# Mutating a helical minibinder against CutA

The target is the divalent-cation tolerance protein CutA from Sphingomonadaceae.

Target sequence: MSDIALLQTTFGTAEEAEAVARVLVEEGLAACVNVMASCTSIFHWKDAVQTEVETPVLFKTSMARALALRDRLIELHSYDLPMIELWPAAATEDGARWIEETLAR

Starting minibinder, 74 residues: SDYRERLRRAADEMDDEVLRRIFRGWARNFLRWLDRNGGSMSDEEAEEHFRRMLRKFRRFERAVERWERREREQ

A model of the two together, with the target as the first chain:
Amino acid sequence: MSDIALLQTTFGTAEEAEAVARVLVEEGLAACVNVMASCTSIFHWKDAVQTEVETPVLFKTSMARALALRDRLIELHSYDLPMIELWPAAATEDGARWIEETLAR
Amino acid sequence: SDYRERLRRAADEMDDEVLRRIFRGWARNFLRWLDRNGGSMSDEEAEEHFRRMLRKFRRFERAVERWERREREQ
Repeated sequence: MSDIALLQTTFGTAEEAEAVARVLVEEGLAACVNVMASCTSIFHWKDAVQTEVETPVLFKTSMARALALRDRLIELHSYDLPMIELWPAAATEDGARWIEETLAR
Repeated sequence: SDYRERLRRAADEMDDEVLRRIFRGWARNFLRWLDRNGGSMSDEEAEEHFRRMLRKFRRFERAVERWERREREQ
């Protein structure tokens, strides 16, 4: 098992999510991106509980590129302060190698 | 300030249909945010937020255009 980096965020629309995913793959910052079915987000904003429909996205990249991916995602995201989660995950050796080879292109 | 009209005009000036649709999504999100927060902020704060959103969109737009150009070259 070799570690890869996973990064998760949500977007306001699937169209935005897909466009950002394509850019980040093209820029060599993400090897694979899962644009998921919409979710219901429930959160405090100011003094009220808000409910929004959002599109979750999971990015897969190398440990070496994780912070660059995060920083670029913040630049491209429509939200000023997007919630972004980043963590290492154990992958199969073949999966981790595929990610490294994909990002080297 | 009339943000709805400014956003509509900005969208109409865009040539790329995909980018225009995405921009309209950003625009709806901004107008929704403004409706929820407009009574609790100054006009200057709203304008700053609007201009920041436009600057971010321009960065996003350039990144998408670069990707689209590379796609055509293949």

The site on CutA includes a helical face from Glu15 to Glu27, a helix and loop from Arg72 to Asp80, and a strand-and-loop region from Trp45 to Glu52. All structures and binding effects described here are computed, and none is measured. Each variant is made from and compared with the best design so far, called the reference.

## Binder helix 3 and the target's helical face

The binder is first changed by Arg70Val, in helix 3. The starting design has no reliable placement on CutA, so the contacts of Arg70 are unknown. What follows for predicted binding is no net effect. The variant cannot be placed either, and the starting design remains the reference.

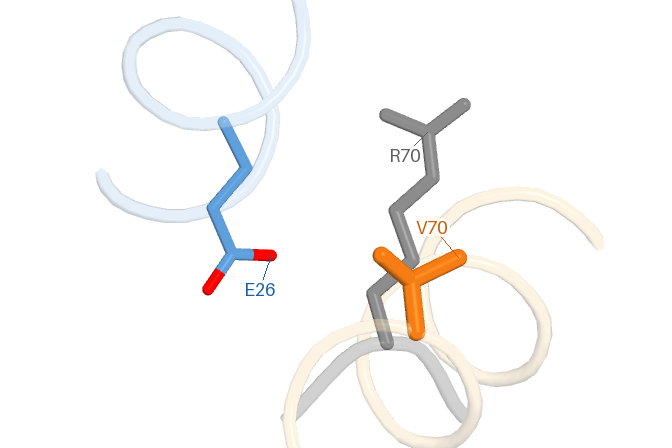
Arg70Val near target Glu26, with the old side chain in gray, the new one in orange and the target residue in blue. In every panel, a dashed line is a polar contact in that particular model; the text goes by what most predictions agree on, which may be fewer bonds.

Next is Arg32Val + Ala63Met, in helices 2 and 3, again with no known contacts to start from. This variant is predicted to bind more loosely and is dropped. Its position on the target stays unresolved, leaving no contacts to explain the loss.

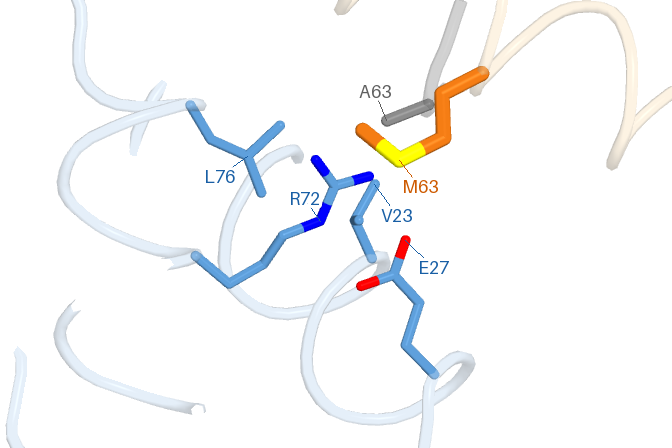
Ala63Met with target Val23, Glu27, Arg72 and Leu76.

Arg32Gly + Ala63Gln alters the same positions. In this variant, the modelled interaction is weakened, and the reference stands. There is still no dependable pose. Glycine may destabilize helix 2, but its effect cannot be separated from that of the glutamine.

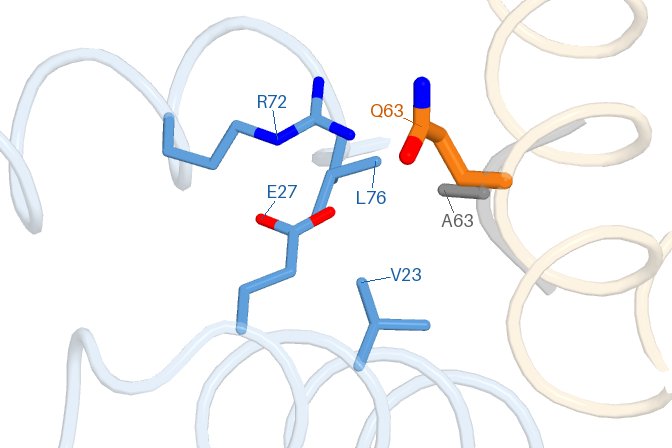
Ala63Gln with target Val23, Glu27, Arg72 and Leu76.

Trp67Met changes a bulky helix 3 residue whose contacts are likewise unknown. What follows is a large enhancement of predicted binding, and the variant becomes the reference. The binder now takes a well-defined position, with Met67 resting against target Arg22, Val23 and Glu26. A slim, flexible methionine probably fits the valine and the nonpolar stems of its charged neighbours better than a rigid indole does.

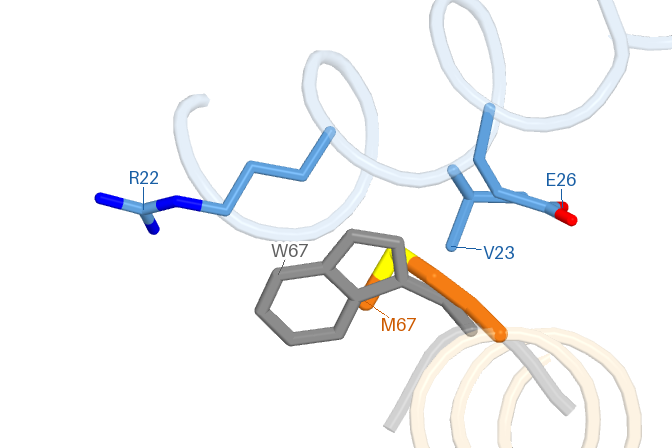
Trp67Met with target Arg22, Val23 and Glu26.

## The target's nonpolar patch and the loop beside it

In Arg52His + Val64Ile, the outgoing arginine forms a salt bridge with target Asp80, and the valine grazes target Val23. The variant is predicted to bind about as well as the reference and is not kept. His52 hydrogen-bonds to Asp80, while Ile64 sits against target Ala19 and Val23. Added packing may offset the lost charge pair, or both changes may matter little.

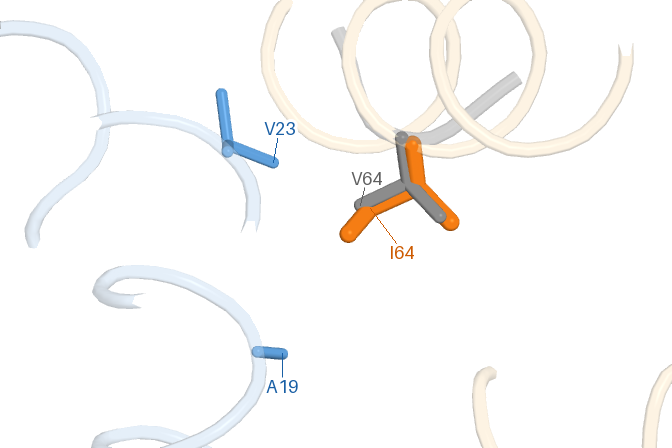
Val64Ile with target Ala19 and Val23.

Lys56Asn + Phe60Val + Met67Arg runs along helix 3. Binder Lys56 hydrogen-bonds to the backbone of target Ile74, His77 and Tyr79. Binder Phe60 covers target Ala19, Val20 and Leu76, and Met67 lies on target Arg22, Val23 and Glu26. In this variant, the computed interaction is greatly weakened, so it is discarded. No reliable pose remains, plausibly because asparagine lacks lysine's reach and charge while the other mutations disturb nonpolar packing.

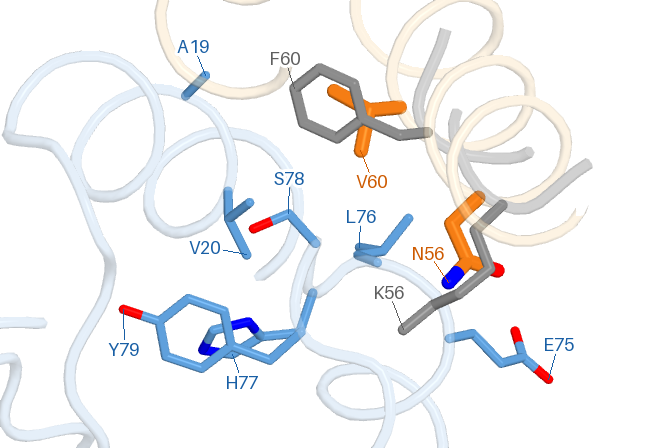
Lys56Asn + Phe60Val with target Ala19, Val20 and Glu75 through Tyr79.

The binder is next changed by Val18Ile + Ile22Leu + Phe60Asn. On helix 2, Val18 brushes target Glu15 and Ile22 leans on target Glu15 and Glu16; Phe60 covers the nonpolar patch. The predicted result is impaired binding, and the reference stays.

Ile18 now meets target Arg22, Leu22 meets target Ala19, and Asn60 retains only target Leu76. Binder Arg24 takes over the salt bridge to target Glu15 from binder Arg21. Binder Trp26 gains a hydrogen bond to the Leu76 backbone, while those to target Lys46 and Ile74 disappear. A polar amide on a nonpolar patch is a likely cost, though the wider rearrangement obscures the cause.

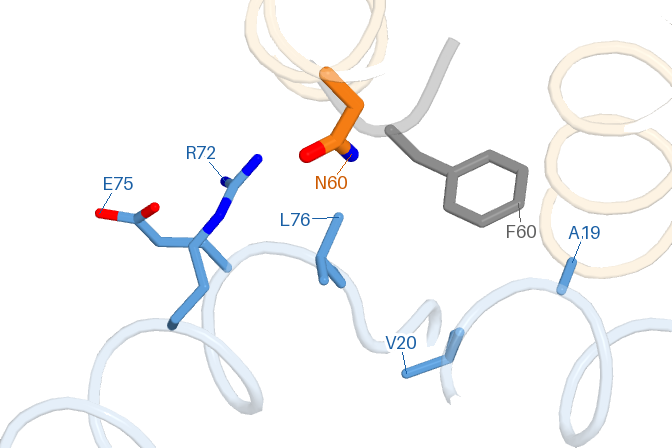
Phe60Asn with target Ala19, Val20, Arg72, Glu75 and Leu76.

Trp26Leu + His49Tyr + Lys56Ser replaces a tryptophan lying on target His77 and Ser78, a histidine just reaching target Asp80, and the lysine that bonds to the target backbone. This variant is expected to bind far more loosely and is set aside. It has no settled placement, perhaps because the shorter leucine and serine cannot hold the target loop.

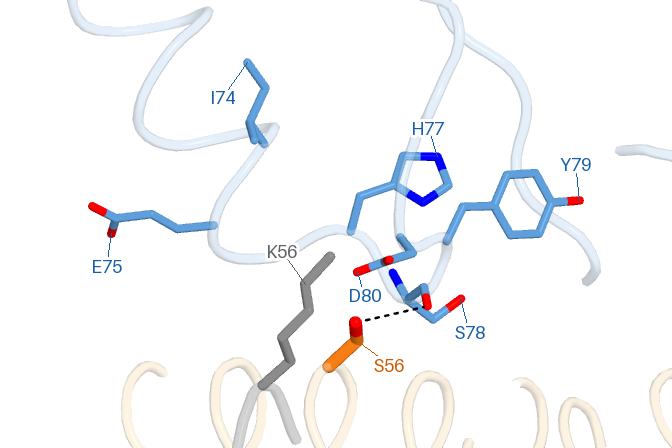
Lys56Ser with target Ile74, Glu75 and His77 through Asp80.

Phe60Trp alone enlarges the ring that covers target Ala19, Val20 and Leu76. In this variant, the predicted interaction is greatly weakened, and phenylalanine stays. The binder loses its defined pose, which suggests that the space over this patch cannot take an indole.

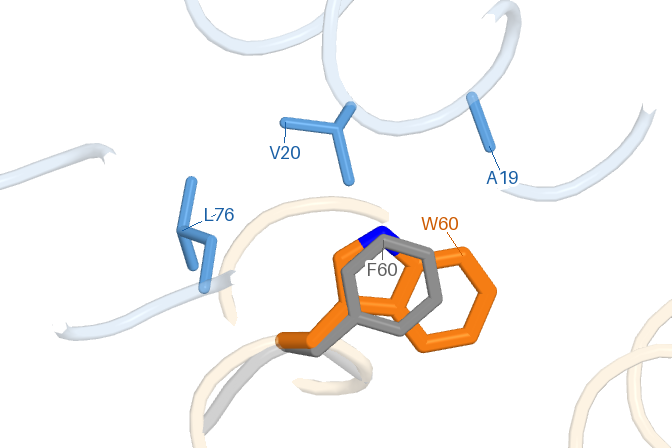
Phe60Trp with target Ala19, Val20 and Leu76.

## Both ends of the target's helical face

The binder is changed by Ile22His + Met67Lys, affecting the residue against target Glu15 and Glu16 and the one against target Arg22, Val23 and Glu26. What follows is severe impairment of modelled binding, and neither mutation is kept. The complex is no longer well defined. Both sites probably favor nonpolar contact despite the nearby acidic groups, although either mutation could account for the loss.

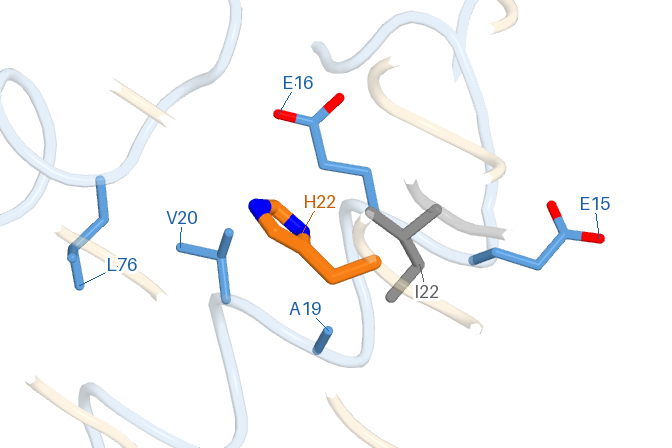
Ile22His with target Glu15, Glu16, Ala19, Val20 and Leu76.

For Val18Glu + Trp33Met, the old valine only skims target Glu15, and the tryptophan has no lasting target contact. The variant is predicted to bind more tightly and becomes the reference. Glu18 lightly touches target Arg22, while Met33 also lacks a steady partner.

Elsewhere, binder Trp26 gains contact with target Glu16, and binder His49 hydrogen-bonds to target Asp80. Binder Arg36 trades its hydrogen bond to target Lys46 for packing against Gln50, and binder Arg21 lets go of target Glu15. Attraction between Glu18 and Arg22 may help, as may a resettling of helix 2, but neither mutation is tested alone.

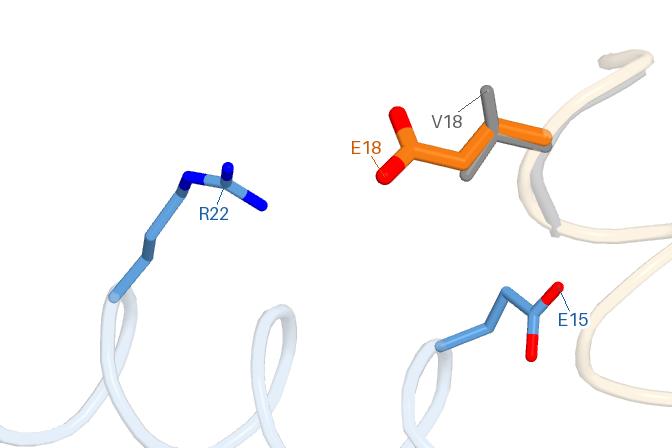
Val18Glu with target Glu15 and Arg22.

Val64Ile + Arg66His changes the valine grazing target Val23 and an arginine that pairs with target Glu27 close to the positive target Arg72. In this variant, the computed interaction is weakened, so the reference holds. Ile64 again meets target Ala19 and Val23, but His66 has no steady partner, and binder Arg36 leaves target Gln50. Since Ile64 also appears in a neutral variant, the lost salt bridge is the likelier cause.

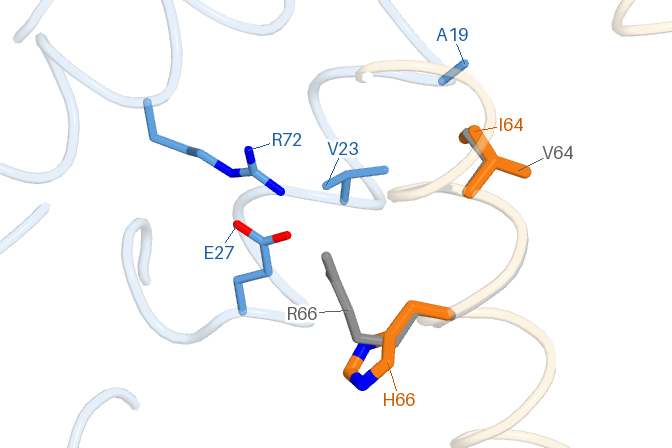
Val64Ile + Arg66His with target Ala19, Val23, Glu27 and Arg72.

## The centre of the interface and its polar rim

The binder is changed by Asn29Arg + His49Arg + Phe60Leu. Asn29 rests on target Tyr79, His49 bonds to target Asp80, and Phe60 covers target Ala19, Val20 and Leu76. Enhanced binding is predicted, and all three mutations enter the reference.

Arg29 stays on Tyr79, Arg49 has no stable contact, and Leu60 retains only Val20. Binder Ala63 now reaches target Val23, while binder Arg52 loses packing against Asp80 and binder Lys56 loses its bond to the Tyr79 backbone. The smaller leucine may let helix 3 sit closer, but the contacts, mostly losses, do not clearly explain the gain.

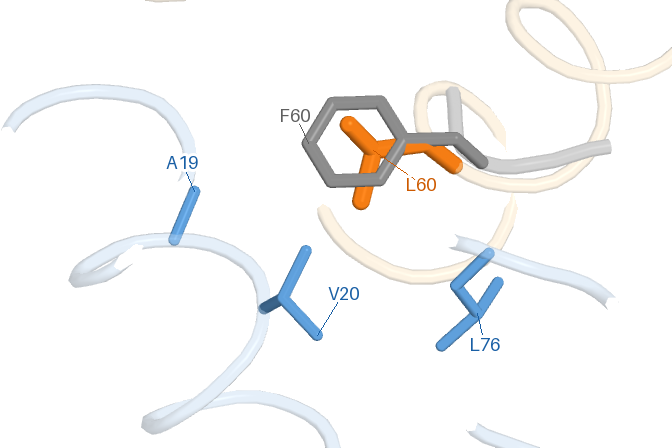
Phe60Leu with target Ala19, Val20 and Leu76.

In Arg49Asn + Arg59Met + Leu60Lys, the outgoing Arg49 has no steady partner, Arg59 skims target Glu75 and Leu76, and Leu60 sits on target Val20. The variant is predicted to bind far more loosely and is dropped. It cannot be placed reliably. Burying a lysine charge against the nonpolar patch is the most plausible cost, though the other mutations may contribute.

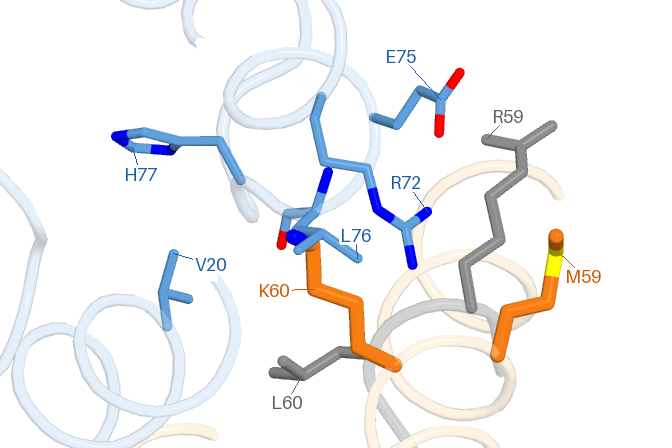
Leu60Lys + Arg59Met, overlaid on the reference pose, with target Val20, Arg72, Glu75, Leu76 and His77.

Arg29Leu + Arg32Phe replaces one arginine lying on target Tyr79 and another salt-bridged to target Glu52. In this variant, the modelled interaction is greatly weakened, and both arginines stay. Leu29 makes only glancing contact with target Ser78 and Tyr79, as does Phe32 with Glu52. This polar rim appears to suit long, positive side chains better than hydrophobic ones.

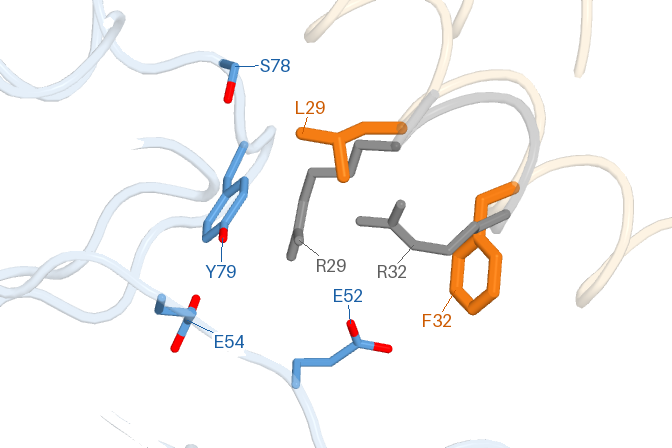
Arg29Leu + Arg32Phe with target Glu52, Glu54, Ser78 and Tyr79.

Lys56Trp changes only the lysine that hydrogen-bonds to the backbone of target Ile74 and His77 and lies along Ser78. What follows is a large impairment of predicted binding, so lysine is retained. The defined pose vanishes. Backbone carbonyls at a helix end suit a slender, positive donor, and tryptophan probably both breaks those bonds and crowds the loop.

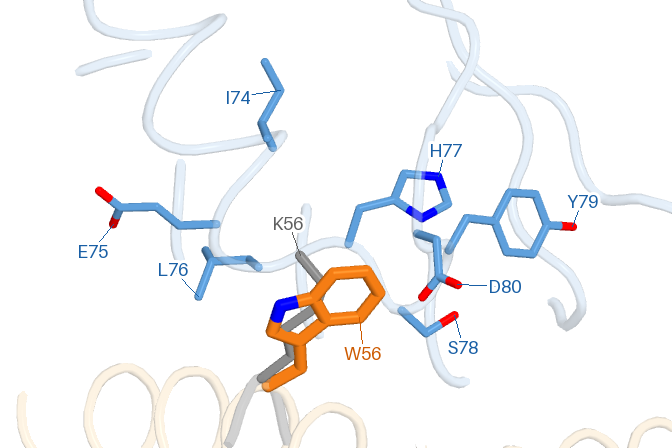
Lys56Trp with target Ile74 through Asp80.

Trp26Asn + Ala63Gln replaces the ring spanning target Glu16, His77 and Ser78 and the methyl group against target Val23. In this variant, the interaction is expected to be much weaker, and the reference is unchanged. No trustworthy pose emerges. Asparagine probably cannot cover the indole's footprint, and glutamine may be too large beside Val23.

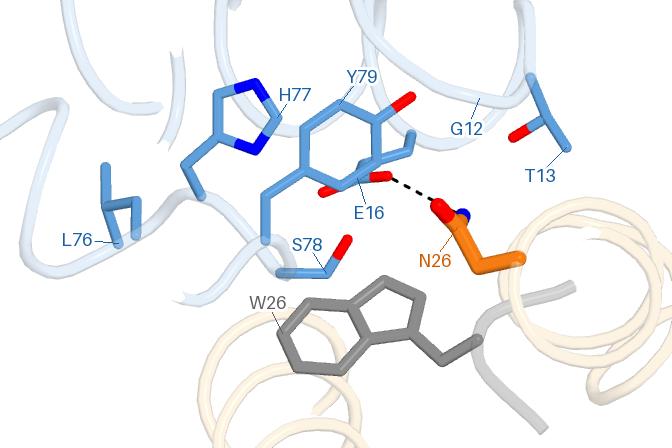
Trp26Asn with target Gly12, Thr13, Glu16 and Leu76 through Tyr79.

The binder is changed by Arg59Ile + Glu68Lys. Arg59 has marginal contact with target Glu75 and Leu76, and Glu68 has no steady target contact. Predicted binding is enhanced, and the variant becomes the reference. Ile59 packs against Glu75, while Lys68 stays without a partner. Better packing may help, as may moving a positive charge away from target Arg72 and removing an acid from a binder that faces an acidic site. The two contributions are not separated.

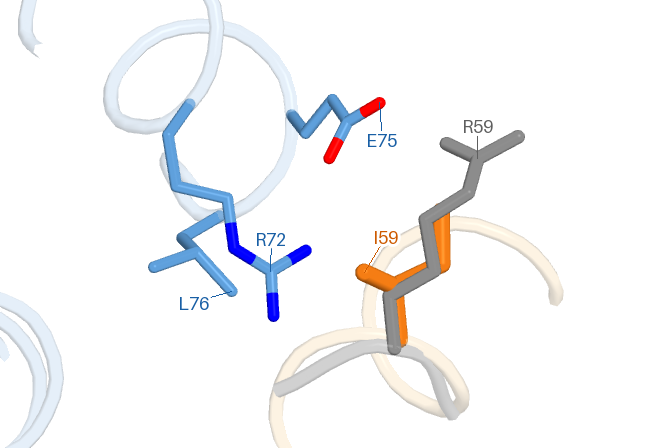
Arg59Ile with target Arg72, Glu75 and Leu76.

## The whole interface

The best design overall carries Val18Glu + Asn29Arg + Trp33Met + His49Arg + Arg59Ile + Phe60Leu + Trp67Met + Glu68Lys. It is predicted to bind far better than the starting design, through a confidently modelled interface.

Final sequence: SDYRERLRRAADEMDDEELRRIFRGWARRFLRMLDRNGGSMSDEEAEERFRRMLRKFRILERAVERMKRREREQ

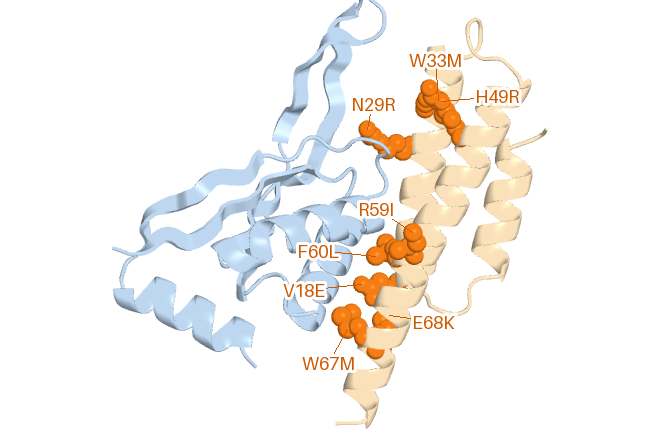
The final complex, with CutA in pale blue, the binder in pale orange and side chains that differ from the start as orange spheres.

Against CutA's helices, the predictions favor nonpolar binder side chains of modest size. Met67 on target Arg22, Val23 and Glu26 is the only gain traced to a single mutation. Binder Ala63 meets target Val23, Ile59 meets target Glu75, and Ile22 meets target Glu15 and Glu16. Position 60 does best with leucine or phenylalanine, although Leu60 is not among the final design's main contacts.

At the target loop, they favor binder Lys56, which finally bonds to the backbone of target Ile74, Glu75 and His77, and the broad ring of binder Trp26 over target Glu16, His77 and Ser78.

Around the rim, they favor complementary charges and hydrogen bonds. Binder Arg32 and Arg36 pair with target Glu52, Arg52 with target Asp80, Arg66 with target Glu27, Arg70 with target Glu26, and Glu18 with target Arg22. Binder Arg29 hydrogen-bonds to target Tyr79, and binder Asn37 and Ser40 to target Lys46.

The predictions argue most clearly against tryptophan at binder positions 56, 60 and 67. With less certainty, because the mutations come in groups, they also disfavor polar or charged residues at 22, 60 and 67, smaller ones at 26 and 56, larger ones at 63, and giving up the arginines at 29, 32 and 66.